The target is a DUF3224 domain-containing protein from an Acidobacteriota bacterium.

Target sequence: MADATGAFEAKHTANTYSRTAEGDLVINAHFEGAGTGFDALFGTLSLTQKLSEAGATSGTCTWTGQSFQKDGATLGALADGTWEQLPGENKWKVVFNGEISNGDRIRTEGVIDLAAPLYTGSIFPA

Starting nanobody, numbered sequentially along the chain: DVQLQESGGGLVQAGGSLRLSCAASGSIDVFFNVGWWRQAPGKEREFVARISVAGNIELADSVKGRFTISIDSAENTLALQMNRLKPEDTAVYYCFARGIDEYWGQGTQVTVSS

Structure prediction before any mutation:
């Protein structure tokens, strides 16, 4: 059982939408915030769904983002993960496993609360 | 397991000031938010102030303009500066931290005399 090494809080700022060449719905949720060791975090949670499955309550997703460290460094992050809607709520549990541009690997566990609208979570070494 | 310990409470005249501190046994940097709640005799515990890991601050309406919340990362402490205290501020003040789990201190008494 690993202890958290950090935390983050980000505002859900917007969604953008597109379609794949196969005609599937792409949903991009955009976030901006900050966390332990970084003054700014910008990133996008992306998922793809067939239109017929747009009512799904769980699935996979990706994260693409940047963090701007307190020491002035800029780090990129790519992660793969899962999402699960809490029953009957506009809240989403999200777990990511990712790679940071400095070579670190991390795991995050967080919740998106659409009504807040905030995405908060914990950062664990992977 | 994190332990939180409040200090700085006491008796003060109305209009006075107190500064509460909360020391954490582990790094405070691992929490999404940290803050203060209070409980007056015979009442339910009520929200006072919180500060998030992103630096976002929320204060209860009843304390806006009078209370300031801050984190001292070097000393790993959370502080609540309470100015222009009123008898209505009399309560036990609890430090609170939320990450994967929630943690509460044992509380410190603040008594504001008329």
């Amino acid at each position: 059982m690993a202890d958290a090494t950090g935390a983050f809080e980000a505002k859900h700022t917007a969604n953008t939408y597109s379609r794949t060449a196969e005609g599937d719905l792409v949903i991009n949720a955009h976030f901006e915030g900050a966390g332990t060791g970084f003054d700014a975090l910008f990133g996008t949670l992306s998922l793809t769904q067939k239109l017929s499955e747009a009512g799904a309550t769980s699935g996979t997703c990706t994260w693409t983002g940047q963090s701007f460290q307190k020491d002035g460094a800029t780090l990129g992050a790519l992660a793969d993960g899962t999402w699960e809607q809490l029953p009957g709520e506009n809240k989403w549990k999200v777990v990511f496993n990712g790679e940071i541009s400095n070579g670190d690997r991390i795991r995050t566990e967080g919740v998106i609360d659409l009504a807040a609208p905030l995405y908060t979570g914990s950062i664990f070494p992977a | 397991d994190v332990q939180l310990q409040e200090s700085g409470g006491g008796l003060v005249q109305a209009g006075g000031s107190l500064r509460l501190s909360c020391a954490a046994s582990g790094s405070i940097d691992v929490f999404f938010n940290v803050g203060w709640w209070r409980q007056a005799p015979g009442k339910e515990r009520e929200f006072v102030a919180r500060i998030s890991v992103a630096g976002n601050i929320e204060l209860a309406d009843s304390v806006k303009g009078r209370f300031t919340i801050s984190i001292d990362s070097a000393e790993n402490t959370l502080a609540l500066q309470m100015n222009r205290l009123k008898p209505e501020d009399t309560a036990v003040y609890y430090c609170f931290a939320r990450g994967i789990d929630e943690y509460w201190g044992q509380g410190t008494q603040v008594t504001v005399s008329s």

All structures and binding outcomes here are computed predictions, and none is measured.

If the binder is edited by Val30→Pro in CDR1 and Ser52→Ala in CDR2, it is predicted to bind much less strongly. In the incumbent, Val30 rests against target Ala4 and Thr5, and Ser52 hydrogen-bonds to target Glu9. Proline constrains the backbone and alanine lacks the hydroxyl, but the candidate cannot be placed reliably, and the effects of the two mutations cannot be separated.

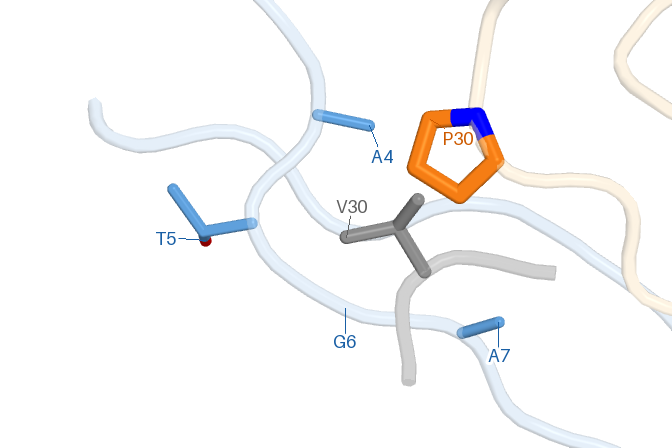
Val30→Pro beside target Ala4, Thr5, Gly6 and Ala7, with the old side chain gray, the new one orange and target residues blue. Only one of the repeated predictions is pictured each time, with dashes for its possible hydrogen bonds; the text goes by what most predictions agree on, which may be fewer bonds.

Assuming the binder acquires Phe32→Tyr in CDR1, the complex is expected to be about as stable as before. Phenylalanine lies across target Thr120, Gly121 and Ser122, and tyrosine keeps Thr120 and Gly121. Glycine leaves the strand's backbone exposed, which plausibly suits either flat ring. Phe32 stays.

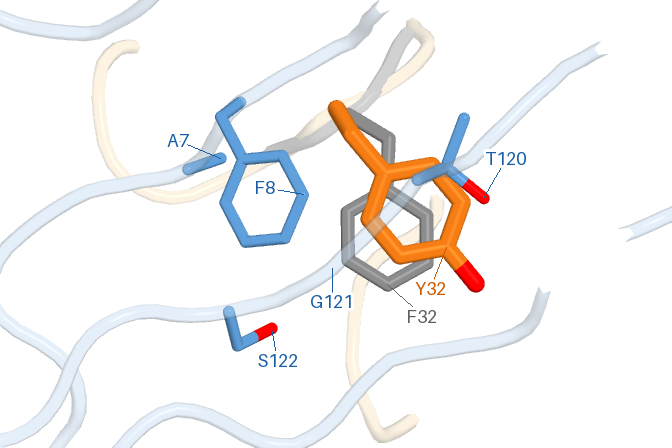
Phe32→Tyr with target Thr120, Gly121 and Ser122.

It would seem that Phe32→Leu with Gly99→Phe in CDR3 leaves predicted affinity lower. Leu32 retains only target Thr120, while Phe99 reaches target Ala4, a contact glycine lacked. Binder Val30 shifts from Ala4 to target Gly6, Asp29 stops leaning on target Thr36, and Ile100 loses target Ser122. The added ring may displace its neighbors, though either mutation could be responsible.

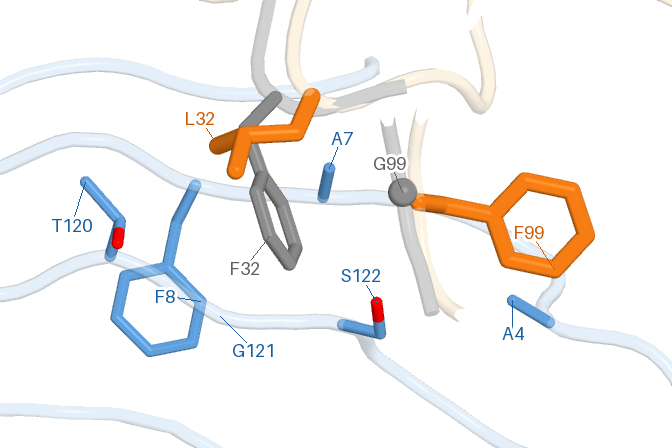
Phe32→Leu and Gly99→Phe with target Ala4, Thr120, Gly121 and Ser122.

For Val30→Ser, modelled binding is lower. Serine touches target Ala4 and Gly6 instead of Ala4 and Thr5. Binder Ile100 gains target Glu109, but Asp29 no longer rests on target Thr36 and Phe32 loses target Ser122. A small polar side chain probably seats the loop less well than valine's methyl groups do.

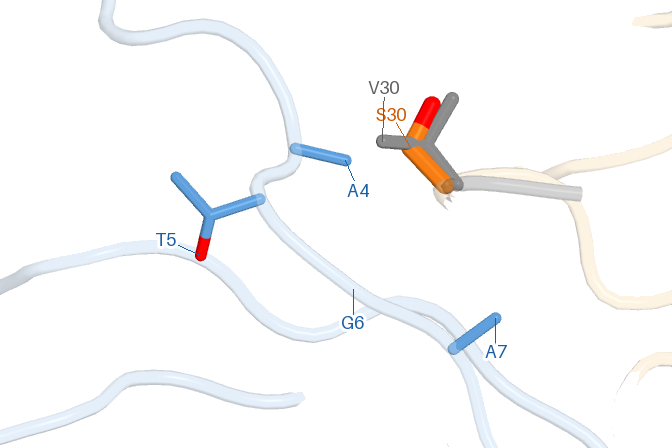
Val30→Ser with target Ala4, Thr5 and Gly6.

With Val53→Leu in CDR2, the binder is predicted to bind much less strongly. Valine nestles among target Ala7, Phe8, Glu9 and Gly35, whereas the leucine candidate has no dependable placement. Both residues are hydrophobic, so the likely difficulty is shape: leucine is longer and branches farther from the backbone.

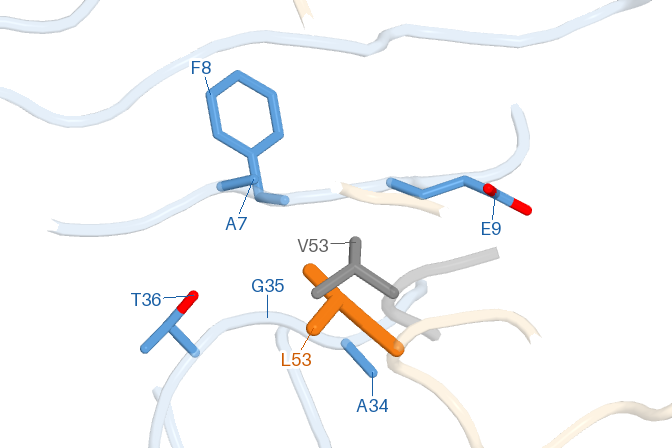
Val53→Leu among target Ala7, Phe8, Glu9 and Gly35.

Assuming Asn56→Arg in CDR2 and Ile100→Ala in CDR3, the computed complex is more stable. Asparagine's hydrogen bond to target Glu9 becomes a salt bridge from arginine. Ile100 lay against target Ser122 and Phe124; Ala100 keeps Phe124 and forms a backbone hydrogen bond to Ser122, perhaps because the smaller side chain lets the main chain approach. Binder Phe32 loses Ser122. Either mutation could supply the gain, and both enter the new incumbent.

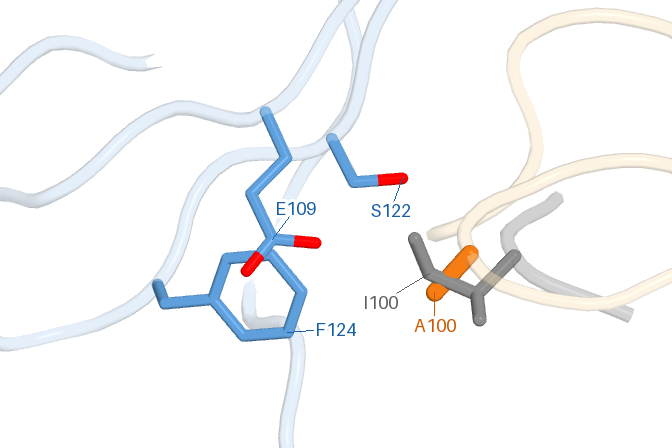
Ile100→Ala with target Glu109, Ser122 and Phe124.

Phe32→Ser appears to leave predicted affinity far lower. Serine keeps target Thr120 but not Gly121. Binder Asn33 gains a hydrogen bond to target Glu9 and Ala100 touches target Glu109, yet Asp29 loses its backbone hydrogen bond to target Thr36, and Ser52 and Ala54 both lose Glu9. Such widespread change suggests that the ring helps position the whole binder.

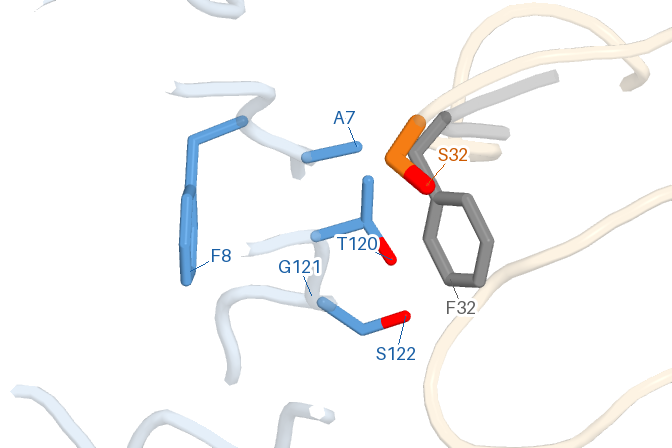
Phe32→Ser with target Ala7, Phe8, Thr120 and Gly121.

For Val30→Arg, computed binding is far lower. Arginine forms a salt bridge with target Asp3 and still touches Ala4, but gives up Thr5. An exposed charge pair probably cannot replace the close fit of a compact side chain.

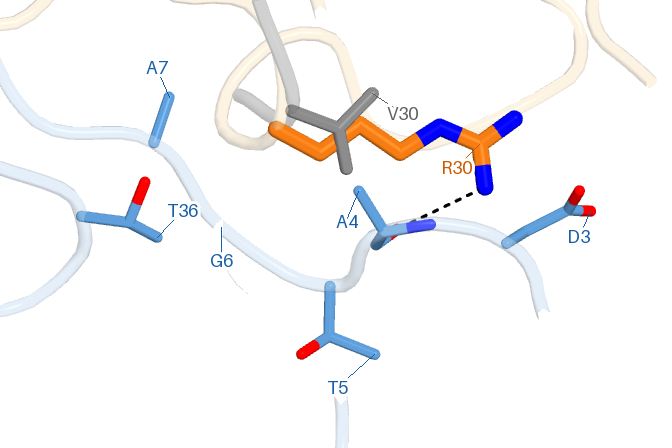
Val30→Arg with target Asp3, Ala4 and Thr5.

If the binder takes Phe31→Trp in CDR1, it is expected to bind less strongly. Both rings only graze target Ala7, so the added bulk brings no new contact. The contacts do not explain the loss.

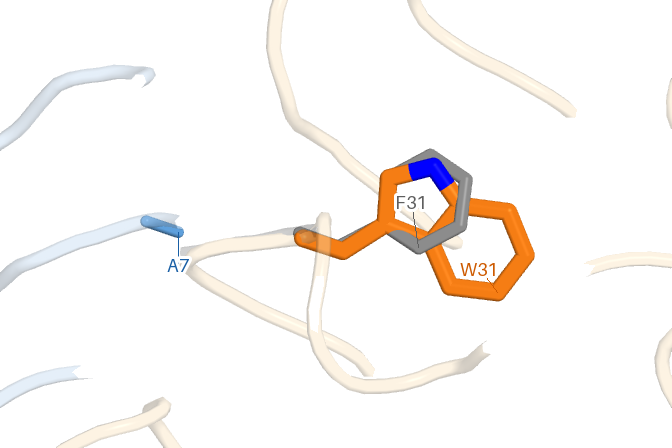
Phe31→Trp near target Ala7.

Given Asp29→Ile in CDR1, the complex is predicted to be less stable. Both residues lie against target Thr36 and make a backbone hydrogen bond to it, leaving no visible cause. Aspartate's polarity or its influence on loop shape may matter.

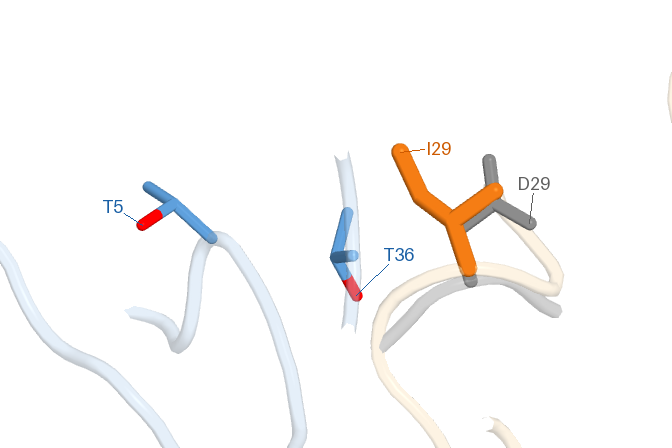
Asp29→Ile with target Thr5 and Thr36.

It would seem that Asp29→Gln with Phe31→Tyr leaves modelled affinity lower. Gln29 preserves the backbone hydrogen bond to target Thr36 but no longer rests against that residue. Tyr31, like phenylalanine, just brushes target Ala7, and binder Val30 gains target Gly6. The looser fit at Thr36 may contribute, but neither mutation is tested alone.

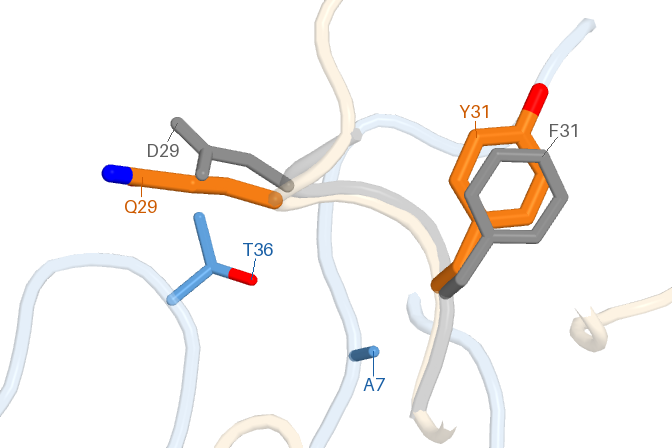
Asp29→Gln and Phe31→Tyr with target Ala7 and Thr36.

For Arg98→Glu in CDR3, predicted binding is higher. Neither residue makes a lasting contact with the target, so the interface offers no direct explanation. Reversing the charge might alter the loop's conformation or its longer-range electrostatics. This candidate becomes the incumbent.

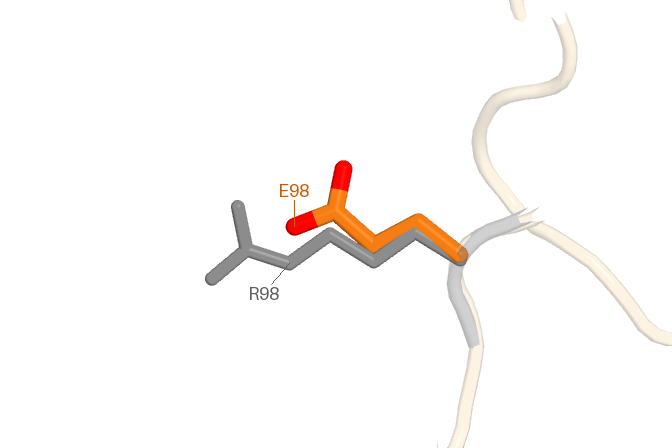
Arg98→Glu, with no target residue near enough to draw.

If the binder is edited by Ala54→Thr in CDR2, it is predicted to bind less strongly. Threonine keeps alanine's contacts with target Glu9 and Ala34 and adds a hydrogen bond to Glu9. That bond may not repay the cost of fitting a branched, polar side chain where a methyl group sat.

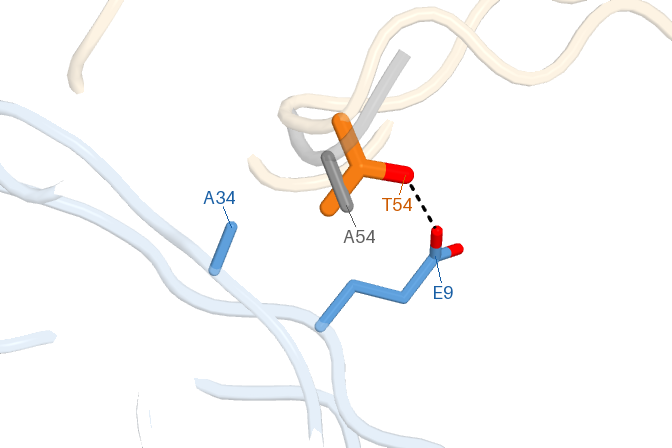
Ala54→Thr with target Glu9 and Ala34.

Assuming the binder acquires Ser52→Lys, the complex is expected to be much less stable. Serine hydrogen-bonds to target Glu9, and although lysine could in principle pair with that carboxylate, the candidate finds no convincing binding arrangement. The position probably needs a short hydrogen-bond donor more than an opposite charge.

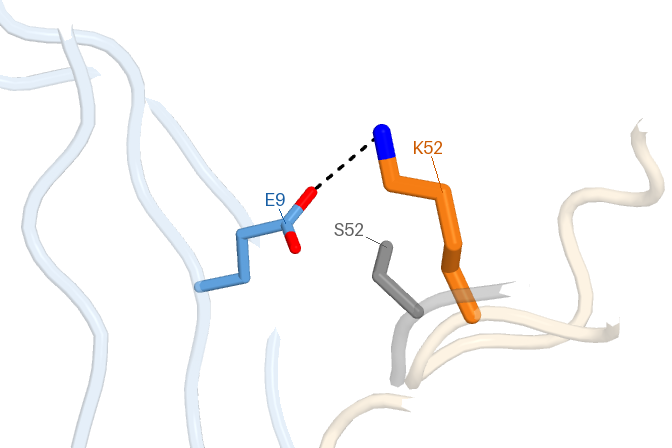
Ser52→Lys near target Glu9.

Phe32→Glu with Ala54→Met seems to leave computed affinity far lower. Glu32 hydrogen-bonds to target Ser122, including its backbone, and keeps Gly121 but loses Thr120. Met54 adds target Gly33 to alanine's contacts with Glu9 and Ala34. Binder Val30 moves from target Ala4 to Gly6, and Val53 loses target Glu9. The new interactions apparently fail to offset the missing ring, crowding in CDR2, or both.

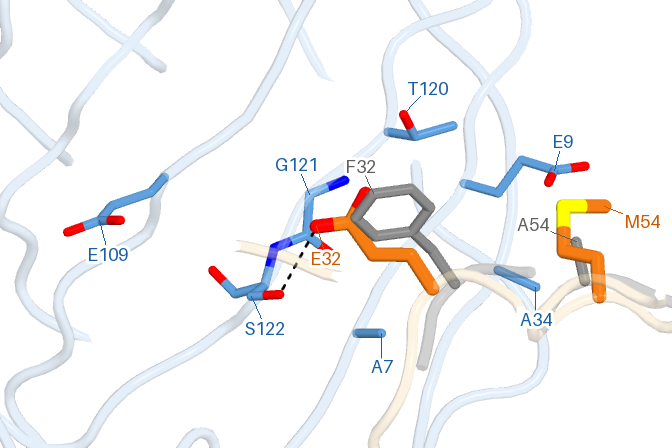
Phe32→Glu and Ala54→Met with target Glu9, Ala34, Thr120, Gly121 and Ser122.

For Val30→Leu with Phe31→Ile, modelled binding is far lower. The incumbent's Val30 meets target Ala4 and Thr5, and its Phe31 skims target Ala7, but the candidate's position is too uncertain to assign contacts. Keeping both residues hydrophobic is not enough, which hints that CDR1 depends on particular shapes.

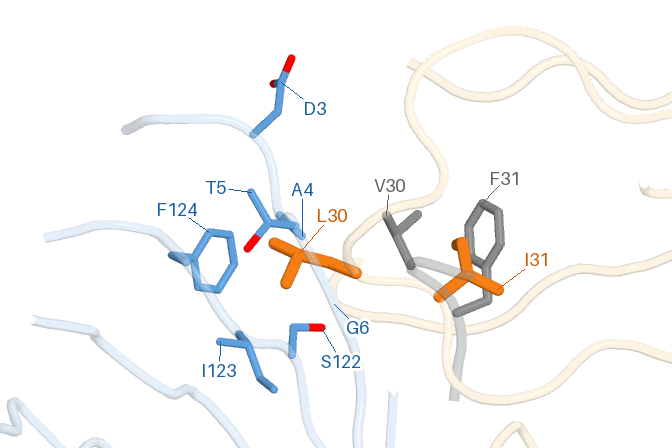
Val30→Leu and Phe31→Ile, laid onto the earlier design's pose, with target Ala4, Thr5, Ser122 and Phe124.

With Val30→Ile and Ala54→Leu, the binder is predicted to bind much less strongly. Both mutations enlarge residues that already touch the target, Val30 at Ala4 and Thr5 and Ala54 at Glu9 and Ala34. No trustworthy complex emerges. Crowding at either site is plausible but unconfirmed.

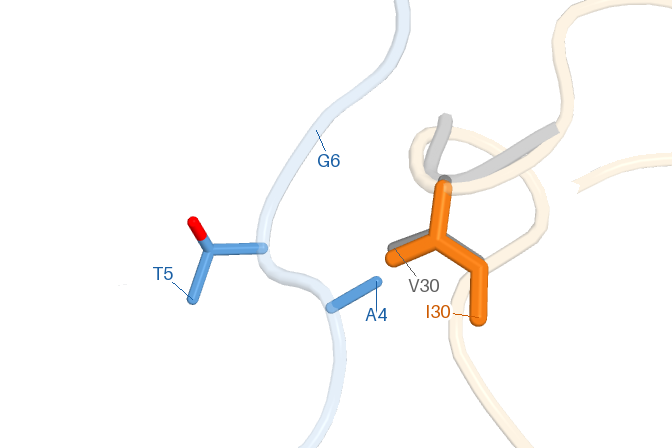
Val30→Ile with target Ala4, Thr5 and Gly6.

Assuming Asn33→Asp in CDR1, the computed complex is about as stable as before. Asparagine has only a glancing contact with target Glu9, and aspartate puts a negative charge near it. The expected repulsion has no clear cost, perhaps because this pairing is peripheral. Asn33 stays.

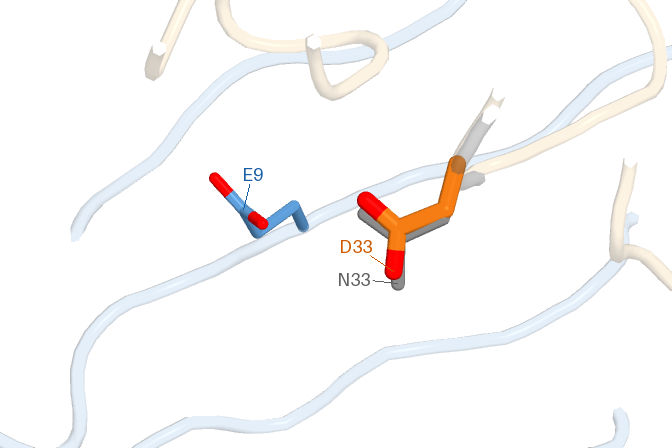
Asn33→Asp near target Glu9.

It would seem that Phe32→Leu with Asn33→Val leaves predicted affinity lower. Leu32 keeps target Thr120 but loses Gly121, and Val33 has no persistent target contact. Binder Val30, Val53 and Ala54 lose target Ala4, Glu9 and Ala34, respectively. This fits a need for a ring at position 32, although Val33 may share in the loss.

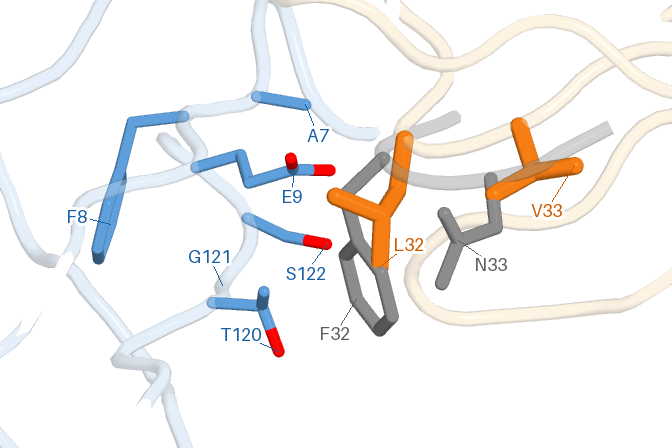
Phe32→Leu and Asn33→Val with target Glu9, Thr120 and Gly121.

The best design overall carries Asn56→Arg, Arg98→Glu and Ile100→Ala. It is predicted to bind more strongly than the starting nanobody, and its interface is modelled with confidence.

Final sequence: DVQLQESGGGLVQAGGSLRLSCAASGSIDVFFNVGWWRQAPGKEREFVARISVAGRIELADSVKGRFTISIDSAENTLALQMNRLKPEDTAVYYCFAEGADEYWGQGTQVTVSS

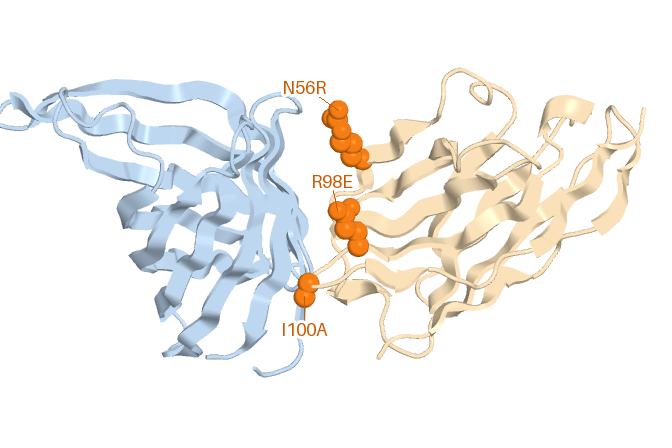
The whole final complex, with the target pale blue, the binder pale orange and the side chains that differ from the start as orange spheres.

On this target, the predictions favor compact side chains against the strand residues around Ala7 and Glu9, together with an aromatic ring over Thr120 and Gly121. In CDR1, that means Phe or Tyr at position 32, Val30 against target Ala4 and Thr5, and Asp29 against target Thr36 with its backbone hydrogen bond. Phe31 is preferred to the replacements tried, despite its marginal contact. In CDR2, they favor a short donor, Ser52, for target Glu9, with Val53 among target Ala7, Phe8, Glu9 and Gly35, and Ala54 beside target Glu9 and Ala34.

In CDR3, Ala100 touches target Phe124 and makes a backbone hydrogen bond to target Ser122. It is favored jointly with Arg56, whose salt bridge to target Glu9 appears on introduction but is not among the final design's contacts. Glu98 is favored without any direct contact.

The predictions argue against enlarging binder positions 30, 52, 53 or 54, making position 30 polar, or removing the ring at position 32. A new salt bridge or hydrogen bond is not expected to help if it comes at the expense of these close fits.